Side-chain swaps in a nanobody against a DNA methylase

The target is a DNA methylase, or possibly one domain of it: MEPKFECAVQCISVSTDSFTNQSVYEIYLIDGGYFATDNQQNQIGVFRSMNGWDRFLTNNGQTVFKEVTK

The starting binder is a 124-residue nanobody: EVQLVESGGGLVRAGGSLRLSCAASLRTSGIIIIEMGWFRQDPGKEREFVAAIDRPIGFTSYPDSVKGRFTISKDNARNAVYLQMNNLKPEDTAVYYCAVASYDRRRGEPSRYWGQGTQVTVSS

Backbone model:
Amino acid sequence: MEPKFECAVQCISVSTDSFTNQSVYEIYLIDGGYFATDNQQNQIGVFRSMNGWDRFLTNNGQTVFKEVTK
Amino acid sequence: EVQLVESGGGLVRAGGSLRLSCAASLRTSGIIIIEMGWFRQDPGKEREFVAAIDRPIGFTSYPDSVKGRFTISKDNARNAVYLQMNNLKPEDTAVYYCAVASYDRRRGEPSRYWGQGTQVTVSS
């Protein structure tokens, strides 16, 4: 089980202890699930928006990310 | 689990408007609705994404084929989502499905739910 880097994302929702508004985070695919590493270095489950494009949302429904285009 | 009730489909002439509605009912505790949206499907084809809106900040997304003509909105208190479809074209004819992305805290996993679909027919 090795994490695969998926993309970099920016938090576009209100800051929480885990994720700060406008900060950039990395999304990893780990054995069929997407995860973000939060401010405390915890792996937080996320899922890709139903649009299938450039958005992820945390499983607790509090944080929205937008993919950072290079 | 989540039950979806759709309404608002019908027959309309090209250039006309329709407004679709979808309300979600949560049958068990521990389910969080995260994102709601609409897909559409022609016979023999895969479902096509039409619109989505997230619950936390109301961020919307649309494919180019409907952008500027369709508007999605939400009512978080009612767990409802709406699709205003303006300037309809014959190619918009399809069955429209409400979709909900949710997280079940008891199972620890995401789930996706679909409505049964509502027919939209646009005559030329």

Numbering runs sequentially along each chain, with no antibody scheme. Every structure here is computed, and every effect on binding is a prediction rather than a measurement.

Let's look at the site. The target offers Phe47, Arg55, Leu57 and Val64 on strands, with loops carrying Ile12 and Ser13, Ser49 to Asn51, Trp53, and Asn59 to Gly61. Its Met50 is surrounded by the binder's Glu35, Phe39, Phe49, Ala52, Ala99 and Arg112. The binder's CDR2 stretches toward the target's Ile12 and Val64, while CDR1 and CDR3 share the surface around its Phe47. Each design is built on the running best, initially the starting sequence.

1. Modeling suggests that, upon A52M in CDR2, the binder loses affinity. Both alanine and methionine touch the target's Met50. The binder's Ala101 now reaches Met50 too, but its Phe49 loses that contact and its Ser61 stops resting against the target's Asn51. The longer chain probably crowds this spot, and we leave the swap behind.

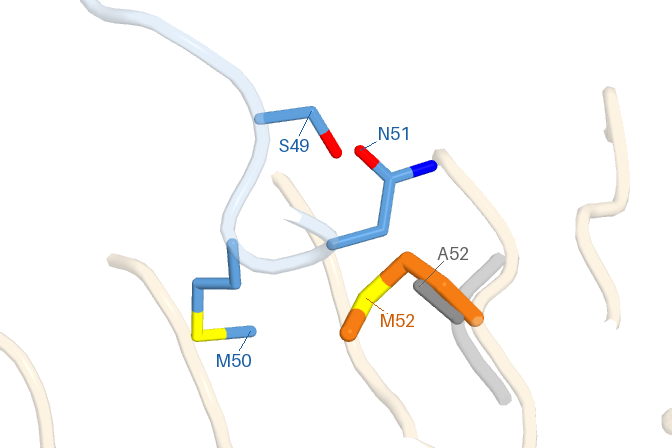
A52M near the target's Ser49, Met50 and Asn51, with the old side chain gray, the new one orange and target residues blue. These views use one predicted model apiece and draw its polar contacts as dashes; some don't hold up in repeat predictions, and the text doesn't count them.

2. Here's my read on R112M in CDR3: probably no real difference in predicted affinity. Methionine lies against the target's Met50 as arginine does, so the positive charge seems dispensable. We keep arginine.

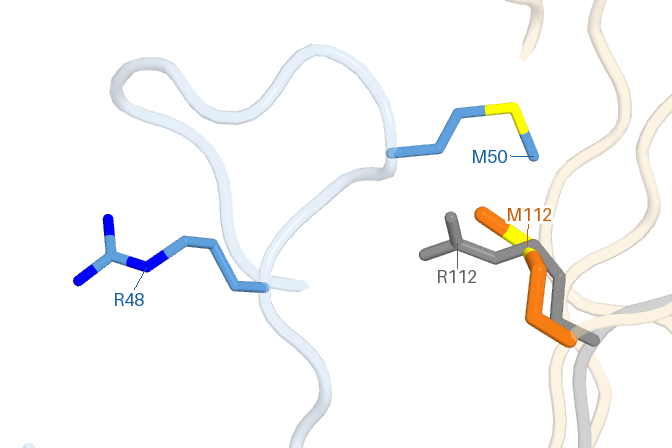
R112M beside the target's Arg48 and Met50.

3. The A101T variant, also in CDR3, is predicted to bind about as tightly as the running best. Threonine keeps alanine's contact with the target's Phe47, and the binder's Pro110 joins in. There is apparently room for a branched side chain, but alanine stays.

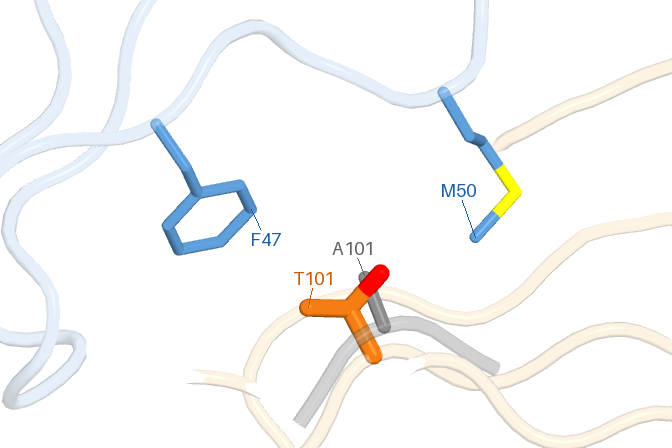
A101T with the target's Phe47 and Met50.

4. With S61D in CDR2, modeling suggests the binder retains its affinity. Aspartate preserves serine's hydrogen bond to the target's Asn51 and adds a salt bridge to its Arg55. The cost of taking charged groups out of water may cancel that benefit. Serine stays.

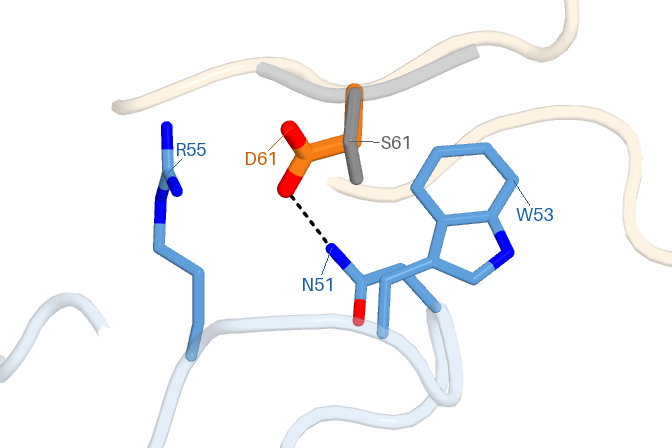
S61D among the target's Asn51, Trp53 and Arg55.

5. My read on I32R in CDR1 is little change in predicted affinity. Isoleucine sits against the target's Asn60, which arginine only grazes, while the binder's Tyr103 picks up that contact. Position 32 looks peripheral, and the swap is set aside.

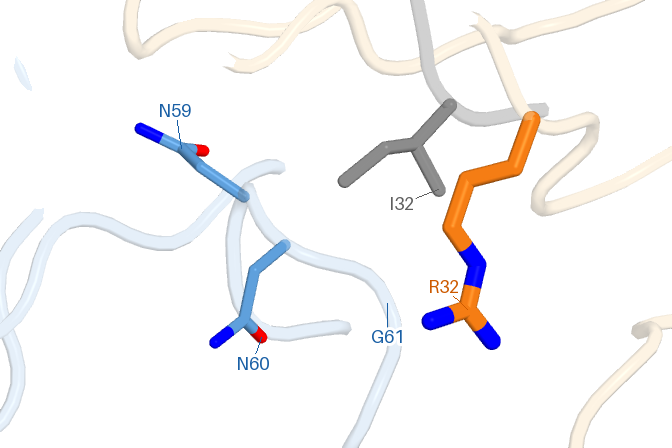
I32R near the target's Asn59, Asn60 and Gly61.

6. The F59Y variant in CDR2 is expected to bind about as well as the running best. The ring still leans on the target's Arg55, now with a hydrogen bond, and also reaches its Ile12. These extra contacts don't explain the flat result. We keep phenylalanine.

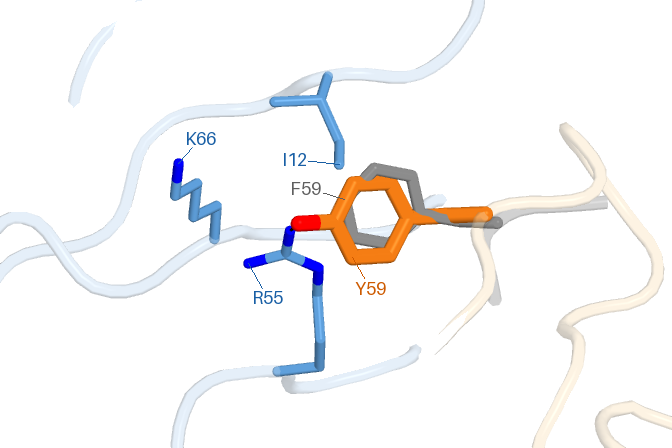
F59Y with the target's Ile12, Arg55 and Lys66.

7. Upon R112Y, the modeled affinity holds steady. Tyrosine gives up arginine's contact with the target's Met50 and only brushes its Phe47 and Arg48. That suggests position 112 contributes little, and the running best stands.

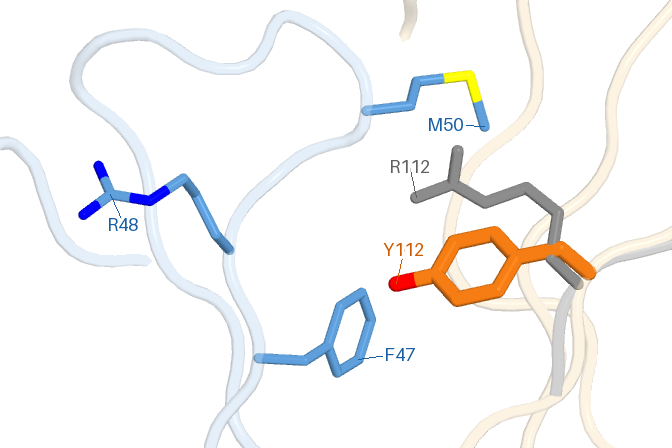
R112Y near the target's Phe47, Arg48 and Met50.

8. Here's my read on E35R in CDR1: probably a large loss in predicted affinity. Glutamate nestles against the target's Ser49 and Met50, hydrogen bonding to the serine and to the methionine's backbone. With arginine, no reliable binding arrangement emerges. A longer, positive hydrogen-bond donor is presumably a poor substitute for a carboxylate acceptor, so glutamate stays.

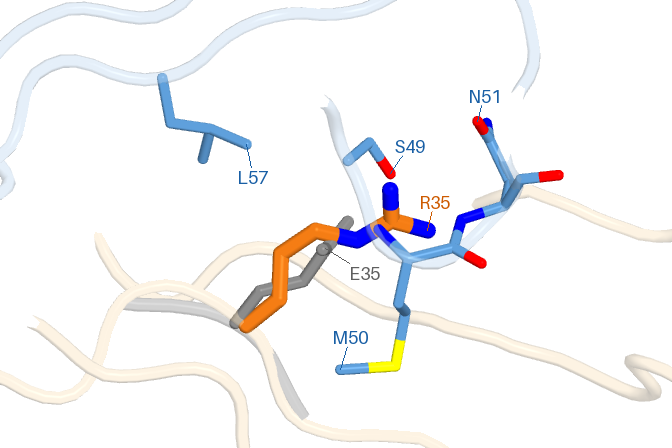
E35R laid onto the earlier design's pose, with the target's Ser49, Met50, Asn51 and Leu57.

9. The variant combining G37F in CDR1 with D54N, I57L and S61V in CDR2 is predicted to bind far less tightly, and we drop it. The model cannot place it with confidence. Phenylalanine adds bulk where glycine skims the target's Met50, and valine cannot make serine's hydrogen bond to its Asn51. The other swaps alter side chains near the target's Val64. Any of them could be responsible.

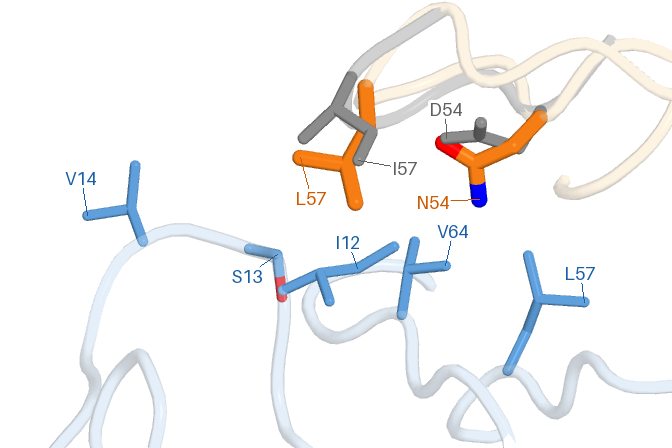
I57L and D54N laid onto the earlier design's pose, with the target's Ile12, Ser13, Val14, Leu57 and Val64.

10. Modeling suggests that R112F leaves affinity essentially unchanged. Phenylalanine takes over arginine's contact with the target's Met50. Charged, aliphatic and aromatic side chains all fare alike here, and arginine remains.

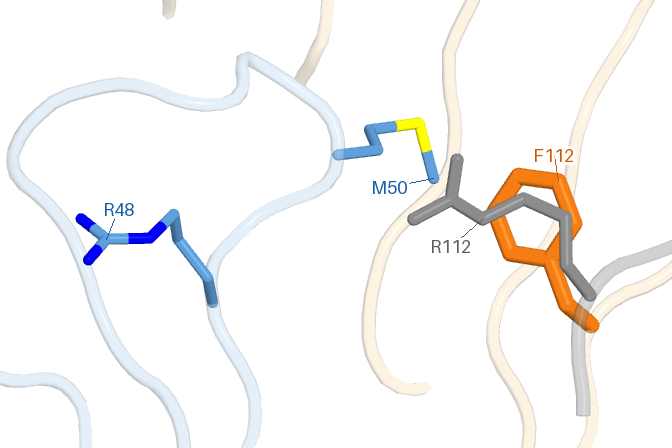
R112F beside the target's Arg48 and Met50.

11. My read on I57E in CDR2 is a gain in predicted affinity. Isoleucine touches the target's Ile12, Ser13 and Val64. Glutamate keeps the Ser13 contact and hydrogen bonds to the backbone of Val14, while the binder's Phe59 trades the target's Arg55 for Val64. I infer that this loop's backbone offers a good partner for a carboxylate. This design becomes the running best.

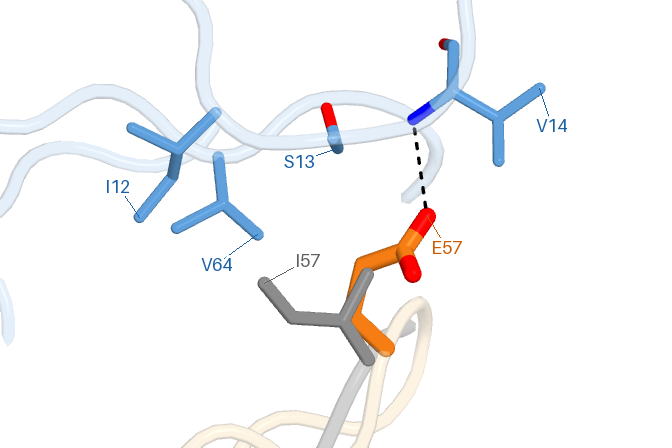
I57E with the target's Ile12, Ser13, Val14 and Val64.

12. The P110V variant in CDR3 is predicted to bind as tightly as the running best. Proline has no consistent partner in that model, whereas valine meets the target's Phe47 and Asn59. Nonpolar contact alone seems to add little, so proline stays.

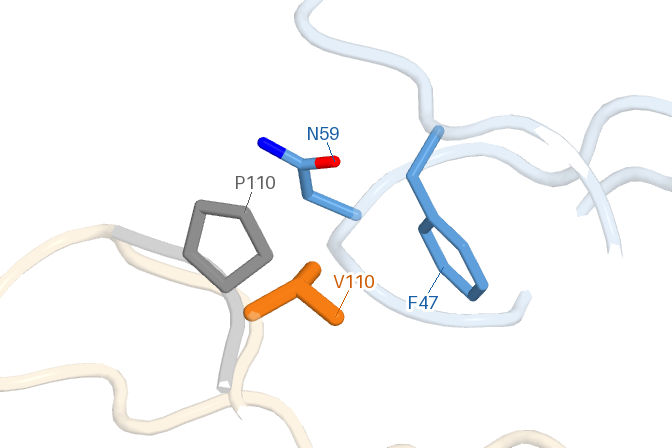
P110V with the target's Phe47 and Asn59.

13. Modeling suggests that, upon I34V in CDR1, R55T and P56Y in CDR2, and A101I in CDR3, the binder gains affinity. Val34 keeps the target's Phe47 and Gly61, exchanging Leu57 and Asn59 for Asn60. Binder position 55 has no lasting contact either way, and Tyr56 holds only the target's Gln62 from proline's wider patch. The binder's Ile101 spans the target's Phe47 and Met50, where alanine reaches only Phe47, and its Gly108 gains a backbone hydrogen bond to the target's Asn59. Fuller hydrophobic packing may help, but no swap can be credited alone. We carry all four forward.

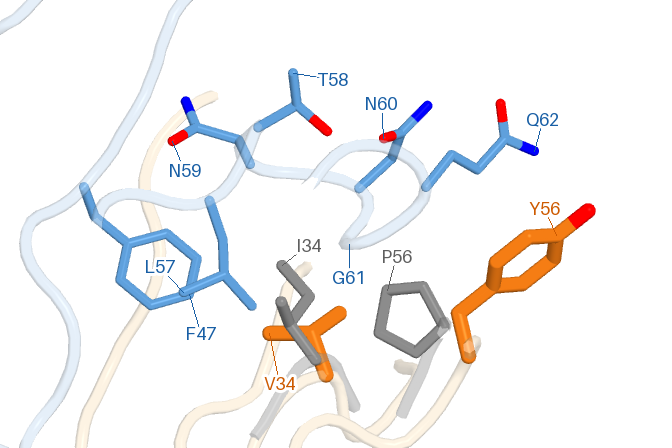
I34V and P56Y near the target's Phe47 and Leu57 through Gln62.

14. Here's my read on P110N: probably a gain in predicted affinity. By now proline touches the target's Phe47 and Asn59. Asparagine keeps both and hydrogen bonds to the Asn59 backbone, although the binder's Gly108 loses its bond to that residue. Since valine makes no difference in the earlier background, the polar amide is the likely advantage. This is the new running best.

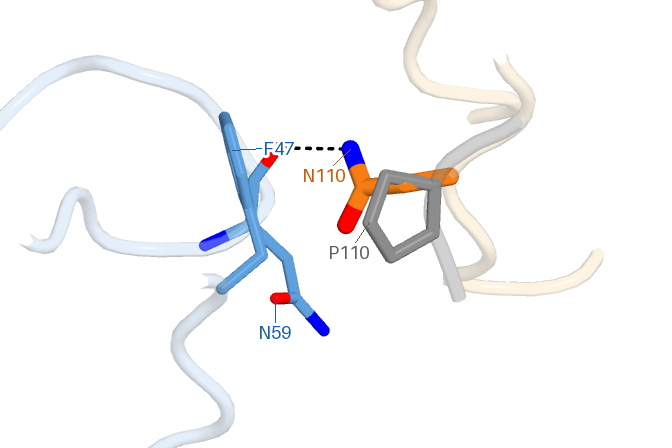
P110N with the target's Phe47 and Asn59.

15. The variant with V34I, F59Y, R105P and N110P is predicted to bind far less tightly than the running best. Restoring proline at 110 removes the backbone hydrogen bond to the target's Asn59, and Ile34 loses the target's Asn60. The binder's Tyr59 adds a bond to the backbone of the target's Ile12, while position 105 stays clear of the target. Undoing the previous swap probably contributes, but the contacts don't explain so large a drop. We keep none of these.

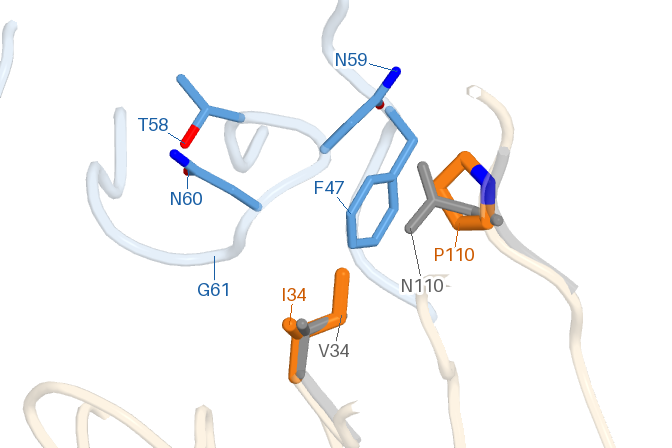
V34I and N110P near the target's Phe47 and Thr58 through Gly61.

16. Upon E35H, F59Y, S61T and A99F, modeling suggests a steep loss of affinity, with no dependable pose. Histidine removes the carboxylate that bonds to the target's Ser49 and Met50, and phenylalanine enlarges an alanine already against Met50. The milder swaps alter contacts with the target's Ile12 and Asn51. Given E35R, I suspect position 35, though this design cannot isolate it. The running best stands.

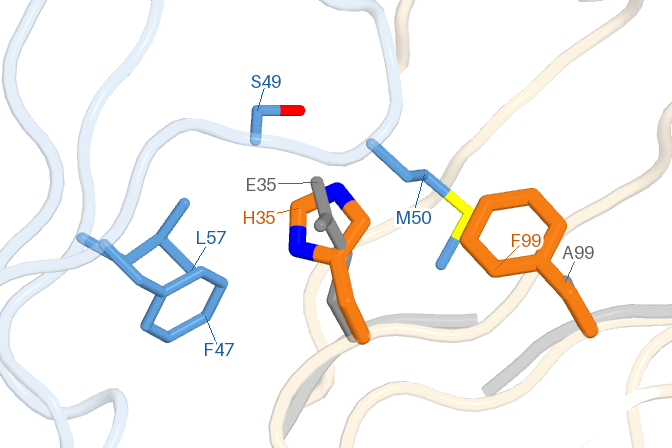
E35H and A99F laid onto the earlier design's pose, with the target's Phe47, Ser49, Met50 and Leu57.

17. My read on G108S in CDR3 is no real difference in predicted affinity. Glycine and serine both make only glancing contact with the target's Asn59, so the hydroxyl apparently has little to do. Glycine stays.

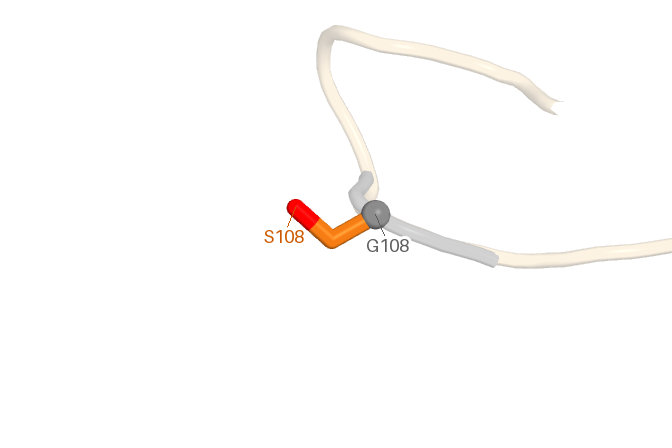
Close-up of G108S, with no target residue near enough to be drawn.

The overall best is design 14, carrying I34V, R55T, P56Y, I57E, A101I and P110N. Its interface is confidently modeled, and it is predicted to bind far better than the start.

Here is its sequence: EVQLVESGGGLVRAGGSLRLSCAASLRTSGIIIVEMGWFRQDPGKEREFVAAIDTYEGFTSYPDSVKGRFTISKDNARNAVYLQMNNLKPEDTAVYYCAVISYDRRRGENSRYWGQGTQVTVSS

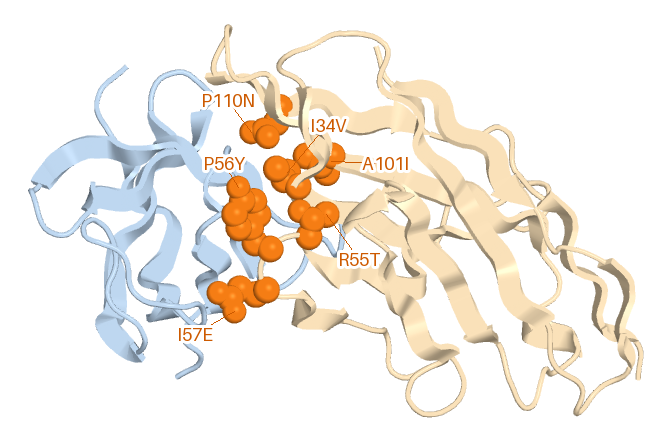
The whole final complex, with the target pale blue, the binder pale orange and side chains that differ from the start as orange spheres.

So what does this target want? The predictions favor polar side chains that reach its loop backbones: the binder's Glu35 at Ser49 and Met50, Glu57 at Val14, and Asn110 at Asn59. They favor a snug nonpolar surround for the target's Met50, made of the binder's Phe39, Phe49 and small Ala52 and Ala99. The binder's Val34 and Ile101 cover the target's Phe47, though their support comes only from a combined design. Binder position 112 looks permissive, and the single swaps at 32, 59, 61 and 108 change little, even when they add a salt bridge or hydrogen bond. The predictions argue against replacing Glu35, returning position 110 to proline, or adding bulk at position 52, and more tentatively at 37 and 99.